Interviewer: How does a binder grip a mostly helical surface where leucines and an isoleucine lie among charged side chains?

Designer: It has to cover the nonpolar groups while leaving each nearby charge with either water or a partner. That is the problem at this site on an orphan protein from Pseudoalteromonadaceae, and the binder is a nanobody. None of these binders has been made or assayed; structures and outcomes alike are predictions.

Interviewer: We number residues sequentially along each chain. The target is: MSDIQFLNVDLEIESKQDIAQLVSDLGKSAMVLHYDKDETRQLARIEANIDVTSPDSAINHLCELIESCSRNALKQWLTCTKRTFDIGFQSGRNPKCFNQALHADTLLRISAIGAGIEITLYPVE

The starting nanobody is: QLQLVESGGGLVQAGGSMRLSCAASRNDGILVMGWHRQAPGKQRELVAKILRELPEYADSVKGRFTISRDNTKNTVYLQMNSLKVEDTAVYYCAAYVGSELRLYWGQGTQVTVSS

The predicted pose of the binder on its target:
Amino acid sequence: MSDIQFLNVDLEIESKQDIAQLVSDLGKSAMVLHYDKDETRQLARIEANIDVTSPDSAINHLCELIESCSRNALKQWLTCTKRTFDIGFQSGRNPKCFNQALHADTLLRISAIGAGIEITLYPVE
Amino acid sequence: QLQLVESGGGLVQAGGSMRLSCAASRNDGILVMGWHRQAPGKQRELVAKILRELPEYADSVKGRFTISRDNTKNTVYLQMNSLKVEDTAVYYCAAYVGSELRLYWGQGTQVTVSS
């Protein structure tokens, strides 16, 4: 029986255009979990490669990488049809109440780079 | 503190053109500048923005509007062509200062497109 816990934040990106430079730039300072491309689109999942204790710290780390990436990578970011921070949680019975927060400054930062938020709850086993 | 002053709004016939300007009182730390608009009874919506030097547009204005930034004058411009009655709104300049993690707004300028 699992307890409720925060797992990690994955940056999910998808574009109908090439994003190889963006993925390459992010891979220098983050972990590329998945990069798949076909004739119609490219998509990737990237995770902070630091020890994260909260969604807030993970998101701030990844935002910094987008804000400072190369011009060509930023161009590719702006072509993306999906630019989403996916916050992952393990479901469980305890604790009775479980809270995680994003600071107001973090929400502004997400919006400034044109990203959104998604929440994924994984079921108990 | 950052002050944003819009200019260039007014009345224009459908199909016409108009250019908005927004001057920032300083330039240090501005990561994003852009334009939002709010029509009567509607929510404020993004029109165009520049992240560093690269522009992004709402689908409704793509191909008709052009945003540009003059870093020497701390000014952002919105060139609006092929104007439609649906473009009628108050247009607000916005600037995000990354070093402060803070969003600043201008006072807005009215754009009215008549048929």

What happens on changing the binder's Met33 to Ile, in CDR1?

Designer: Predicted affinity increases, and this variant becomes the reference, the best design so far, on which the next mutation is made. Neither side chain stays in contact with the target, so the contacts don't explain the gain.

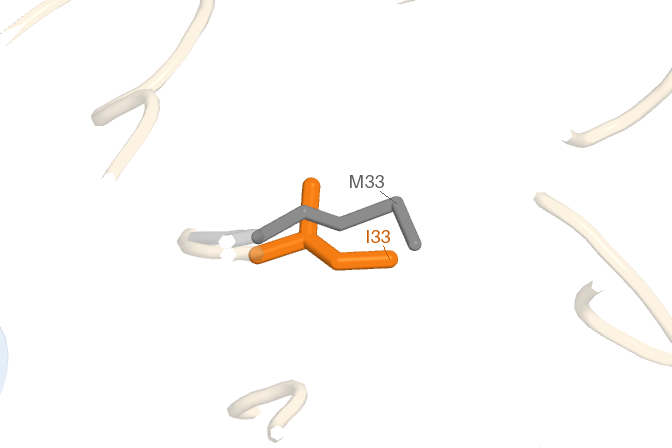
Met33 to Ile, with the old side chain gray and the new one orange; target residues, blue in close-ups, are too distant to appear here. Here and below, any dashes link polar atoms that lie close in one sampled model; the discussion ignores those that don't recur across predictions.

Interviewer: In the next round, what comes of Tyr96 to Asp in CDR3?

Designer: Predicted affinity falls sharply. The tyrosine lies against the target's Leu108 and Ala112, whereas the aspartate variant has no reliably modelled bound position. A short, charged side chain is probably a poor cover for that nonpolar patch.

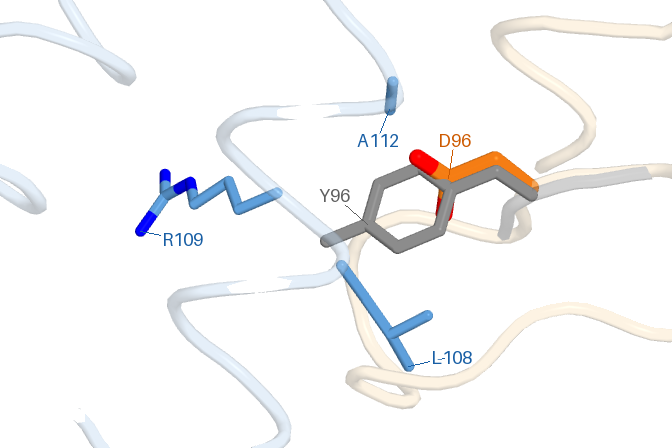
Tyr96 to Asp, laid onto the earlier design's pose, with target residues Leu108, Arg109 and Ala112.

Interviewer: And Leu51 to Val, in CDR2?

Designer: There is a large decrease in predicted affinity. Leu51 rests on the target's Leu74, and with valine the placement of the nanobody becomes uncertain. Valine is also hydrophobic but is a carbon shorter, so it may lack the reach.

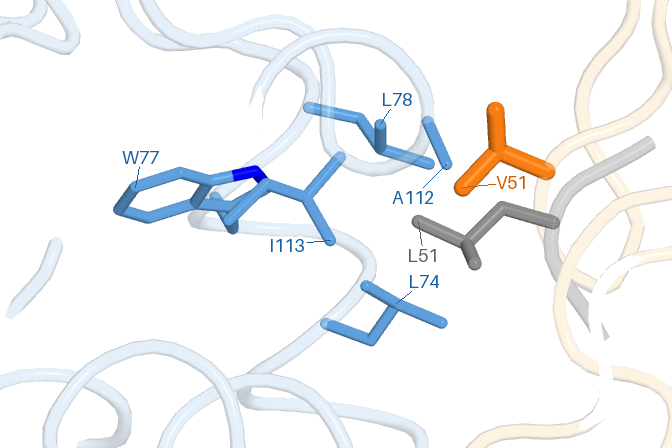
Leu51 to Val among the target's Leu74, Trp77, Leu78, Ala112 and Ile113.

Interviewer: What about Leu54 to Ile, in the same loop?

Designer: Predicted affinity falls a long way. The leucine sits along a target helix, touching Leu74, Lys75 and Leu78. Isoleucine keeps those neighbours and adds Arg71, so no lost contact accounts for the result. Its branch lies closer to the backbone, which may fit less comfortably.

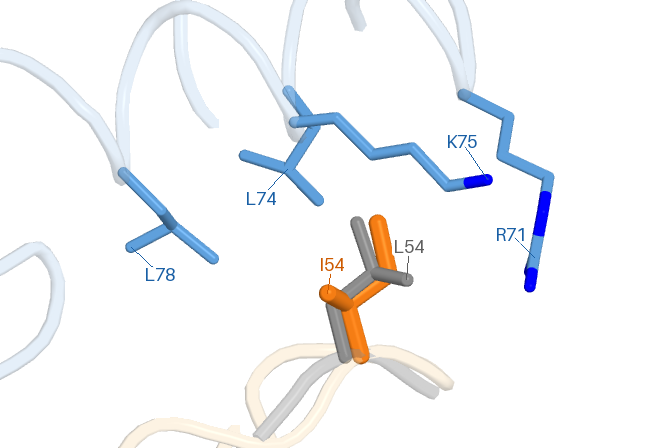
Leu54 to Ile beside the target's Arg71, Leu74, Lys75 and Leu78.

Interviewer: How does the binder fare with Tyr96 to Phe?

Designer: Its predicted affinity decreases greatly. The ring still meets the target's Leu108 and Ala112, and now Arg109 too. Phenylalanine lacks only the hydroxyl, which suggests that group matters, though the contacts show no hydrogen bond from it to the target.

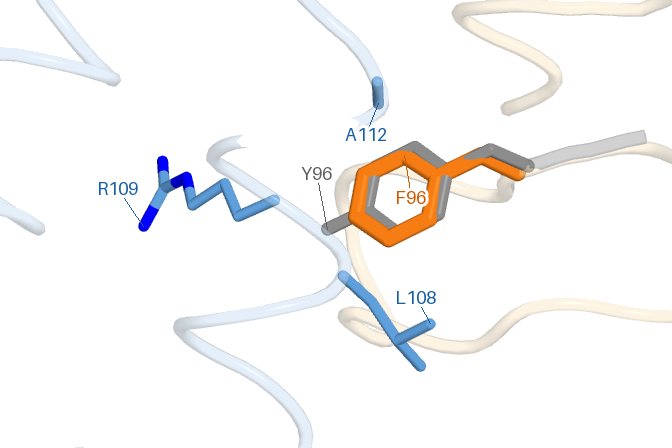
Tyr96 to Phe with Leu108, Arg109 and Ala112 of the target.

Interviewer: Back in CDR2, what does Glu53 to His do?

Designer: It brings a steep fall in predicted affinity. Glu53 lies against the target's Arg71 and forms a salt bridge with it, while the histidine variant yields no dependable complex. Histidine is mostly neutral, so it presumably cannot replace that charge pairing.

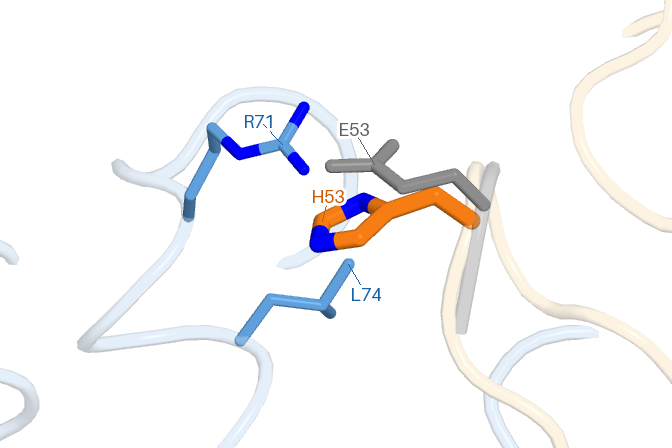
Glu53 to His near the target's Arg71 and Leu74.

Interviewer: And Glu56 to Asp, further along that loop?

Designer: Predicted affinity rises, and Asp56 joins Ile33 in the reference. The glutamate touches the target's Leu78 and makes a salt bridge with its Arg83. The shorter aspartate keeps Leu78 but gives up the bridge, and the binder's Lys49 also loses its hydrogen bond to the target backbone at Ala112. Those losses leave the gain unexplained.

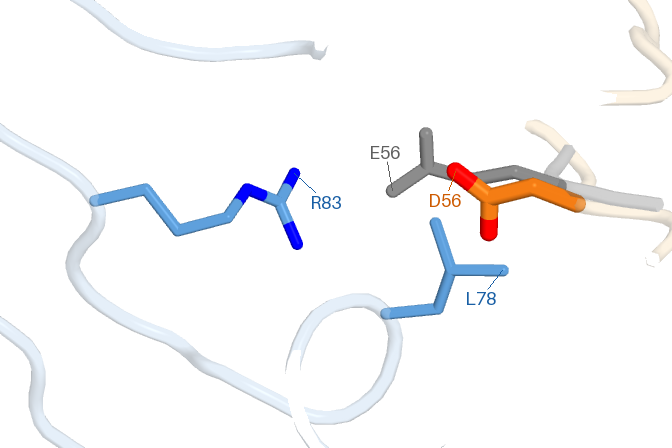
Glu56 to Asp with target residues Leu78 and Arg83.

Interviewer: On that reference, what follows from Glu53 to Leu?

Designer: Predicted affinity decreases sharply. Glutamate's packing and salt bridge with the target's Arg71 give way to an uncertain binding arrangement. Leucine could in principle lie along the arginine's carbon chain, but it offers nothing to the charge, which seems to be the important part.

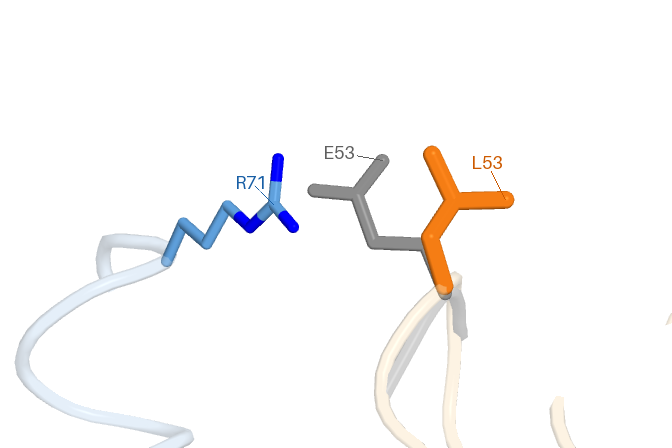
Glu53 to Leu beside Arg71 of the target.

Interviewer: How about Val32 to Ile, in CDR1?

Designer: The fall in predicted affinity is large. Either residue touches the target's Ala112, so the contacts give no clear cause. One possibility is that valine already fills the space and an extra carbon crowds it.

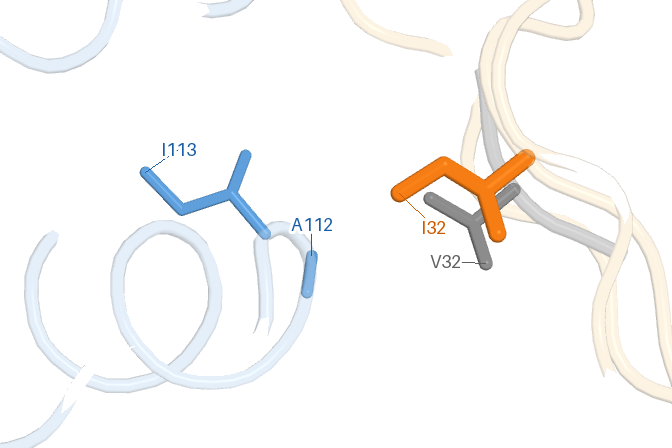
Val32 to Ile near the target's Ala112 and Ile113.

Interviewer: What happens when CDR2 takes Leu54 to Trp?

Designer: Predicted affinity falls steeply. In the current reference, Leu54 fits against the target's Arg71, Leu74, Lys75 and Leu78. With tryptophan no convincing complex emerges, perhaps because the broad indole ring cannot settle against that stretch of helix.

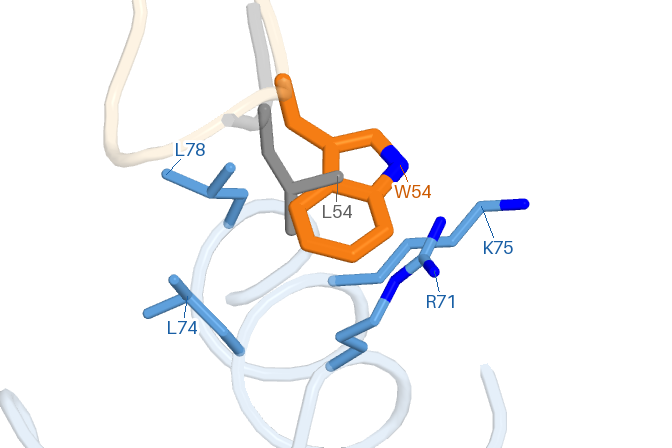
Leu54 to Trp with target residues Arg71, Leu74, Lys75 and Leu78.

Interviewer: And Arg52 to Leu, also in CDR2?

Designer: Predicted affinity decreases by a wide margin. Arg52 donates hydrogen bonds to the target backbone at Glu67 and Cys69, where a helix runs into a loop, and it leans on Leu74. A leucine side chain cannot donate such bonds, a likely reason this variant cannot be placed with confidence.

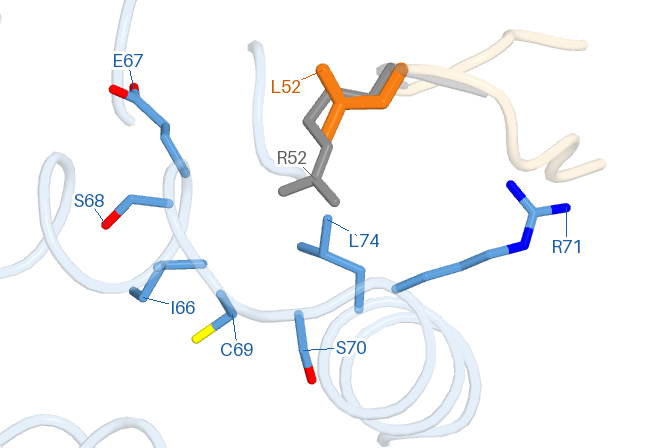
Arg52 to Leu with the target's Ile66 through Arg71, and Leu74.

Interviewer: Where does Leu54 to Phe leave the binder?

Designer: Far below the reference in predicted affinity. Phenylalanine reaches the same target residues as leucine: Arg71, Leu74, Lys75 and Leu78. I infer that shape matters here, since a flat ring can touch the same neighbours without nesting as well among them.

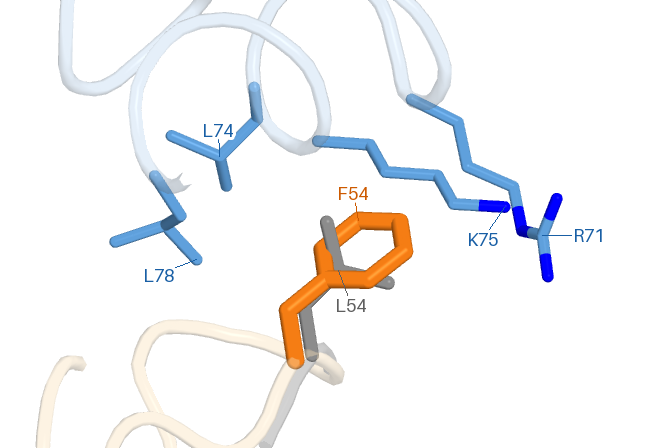
Leu54 to Phe against the target's Arg71, Leu74, Lys75 and Leu78.

Interviewer: What is the result of Glu53 to Asp?

Designer: Predicted affinity increases, so Asp53 is carried forward with Ile33 and Asp56. Like glutamate, it lies against the target's Arg71 and forms the salt bridge. The unchanged contacts don't settle why it does better, but a shorter side chain may give up less freedom when it pairs.

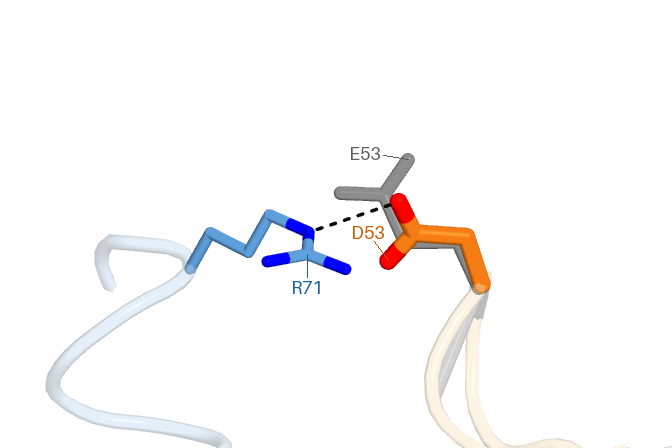
Glu53 to Asp next to the target's Arg71.

Interviewer: In CDR1, what does Leu31 to Lys bring?

Designer: A large decrease in predicted affinity. Leu31 rests against the target's Glu67. Lysine might be expected to pair with that acid, but it makes no lasting target contact, and the binder's Asp53 also stops packing against Arg71. The flexible, charged side chain may simply prefer water.

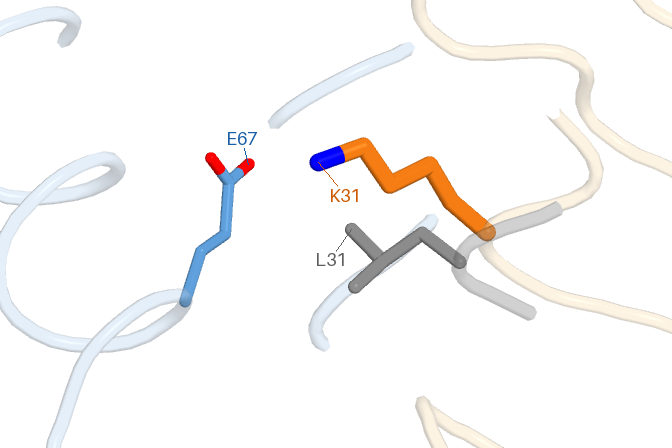
Leu31 to Lys with Glu67 of the target.

Interviewer: And the round with Leu54 to Tyr?

Designer: Predicted affinity falls heavily. Leucine's seat on the target's Arg71, Leu74, Lys75 and Leu78 is traded for a complex too uncertain to interpret. Taken with isoleucine, tryptophan and phenylalanine, this suggests that the spot favors leucine's particular size and branching.

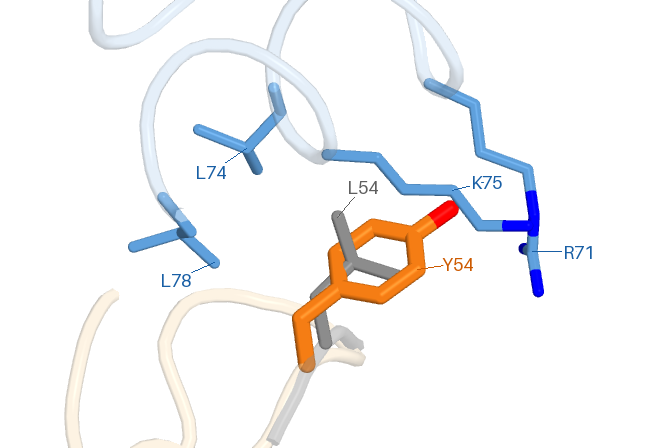
Leu54 to Tyr alongside target residues Arg71, Leu74, Lys75 and Leu78.

Interviewer: How does Arg52 to Lys compare with the reference?

Designer: Predicted affinity decreases, though less severely than with leucine. Lysine keeps the contact with the target's Leu74 and the hydrogen bond to the Glu67 backbone, but loses the bond to Cys69. Arginine's wide guanidinium group can probably span backbone oxygens that lysine's amine cannot reach together.

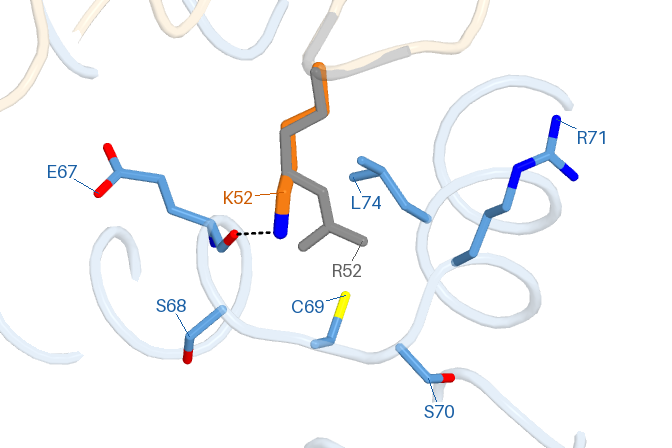
Arg52 to Lys with the target's Glu67 through Arg71, and Leu74.

Interviewer: What about Tyr96 to Arg in CDR3?

Designer: Here predicted affinity falls sharply. Tyrosine covers the target's Leu108 and Ala112, while the arginine variant has no well-defined place on the target. A flexible cation probably suits that nonpolar patch poorly, especially with the target's Arg109 nearby.

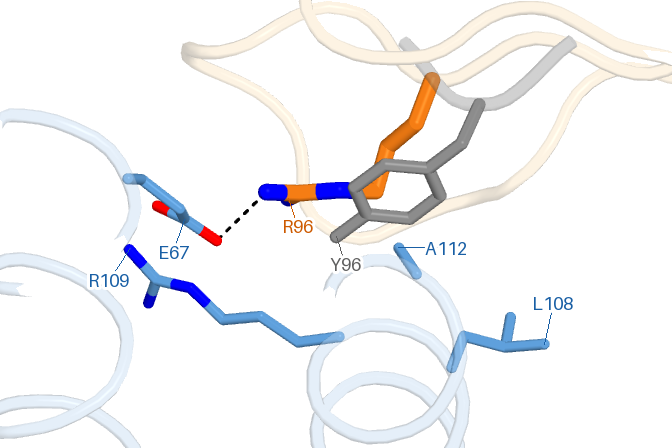
Tyr96 to Arg among target residues Glu67, Leu108, Arg109 and Ala112.

Interviewer: And Asp53 to Tyr in CDR2?

Designer: Predicted affinity decreases greatly. Aspartate touches and pairs with the target's Arg71, and with tyrosine the bound arrangement is in doubt. As with histidine and leucine, the missing negative charge is the likeliest cause.

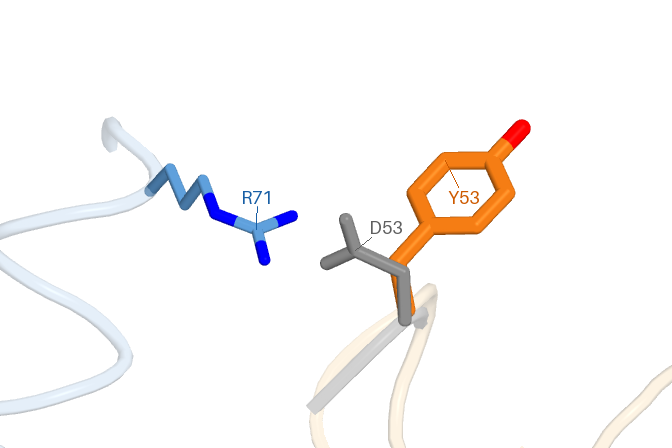
Asp53 to Tyr beside the target's Arg71.

Interviewer: What does Arg52 to Phe do to the binder?

Designer: Its predicted affinity falls steeply. The ring keeps the target's Leu74 and adds Trp77, Leu78 and Ile113, but the backbone hydrogen bonds to Glu67 and Cys69 vanish. Its binder neighbours change too: Leu51 moves from Leu74 to Leu78 and Ile113, Leu54 loses Leu74, and Asp56 loses Leu78. The new nonpolar packing apparently cannot repay those losses.

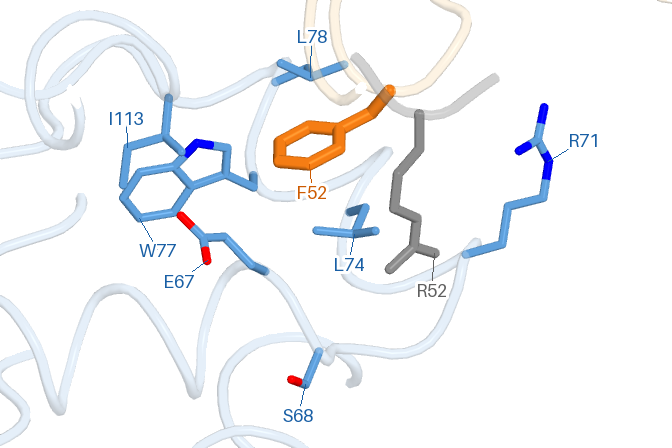
Arg52 to Phe with the target's Glu67, Ser68, Arg71, Leu74, Trp77, Leu78 and Ile113.

Interviewer: Which design ranks highest overall?

Designer: The one combining Met33 to Ile, Glu53 to Asp and Glu56 to Asp. Its predicted affinity is far above that of the start, although confidence in its modelled interface is only moderate. Its sequence is: QLQLVESGGGLVQAGGSMRLSCAASRNDGILVIGWHRQAPGKQRELVAKILRDLPDYADSVKGRFTISRDNTKNTVYLQMNSLKVEDTAVYYCAAYVGSELRLYWGQGTQVTVSS

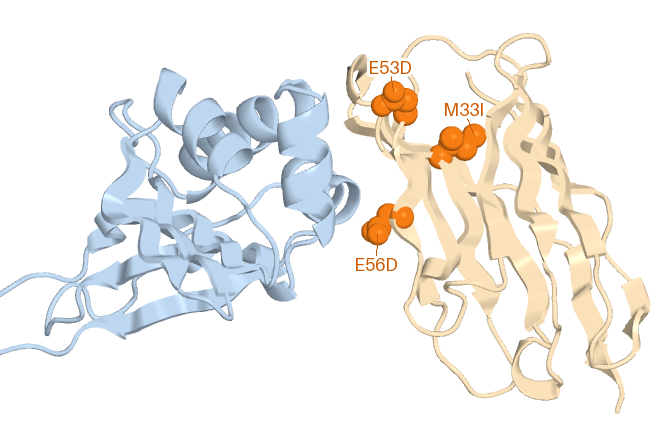
The final complex, with the target pale blue, the binder pale orange, and the changed side chains Ile33, Asp53 and Asp56 as orange spheres.

Interviewer: So what does this target want from a binder?

Designer: The predictions favor a CDR2 that combines precise polar contacts with aliphatic packing. That means arginine at 52 for the target backbone at Glu67 and Cys69, and an acid at 53, preferably aspartate, for Arg71. It also means leucines at 51 and 54 against the helix bearing Leu74, and aspartate over glutamate at 56, beside Leu78.

Elsewhere they favor tyrosine at 96 over the target's Leu108 and Ala112, valine at 32 against Ala112, leucine at 31 against Glu67, and isoleucine at 33 despite its lack of a steady contact. The binder's Leu101 and Leu103 touch Asp105 and Leu108 respectively, but no mutation probes them.

The predictions argue against removing the charge at 53, replacing the guanidinium at 52, putting rings at 54, or adding the charged residues tried at 31 and 96. Even conservative swaps call for caution, since valine at 51, isoleucine at 32 or 54, and phenylalanine at 96 each cost a great deal of predicted affinity.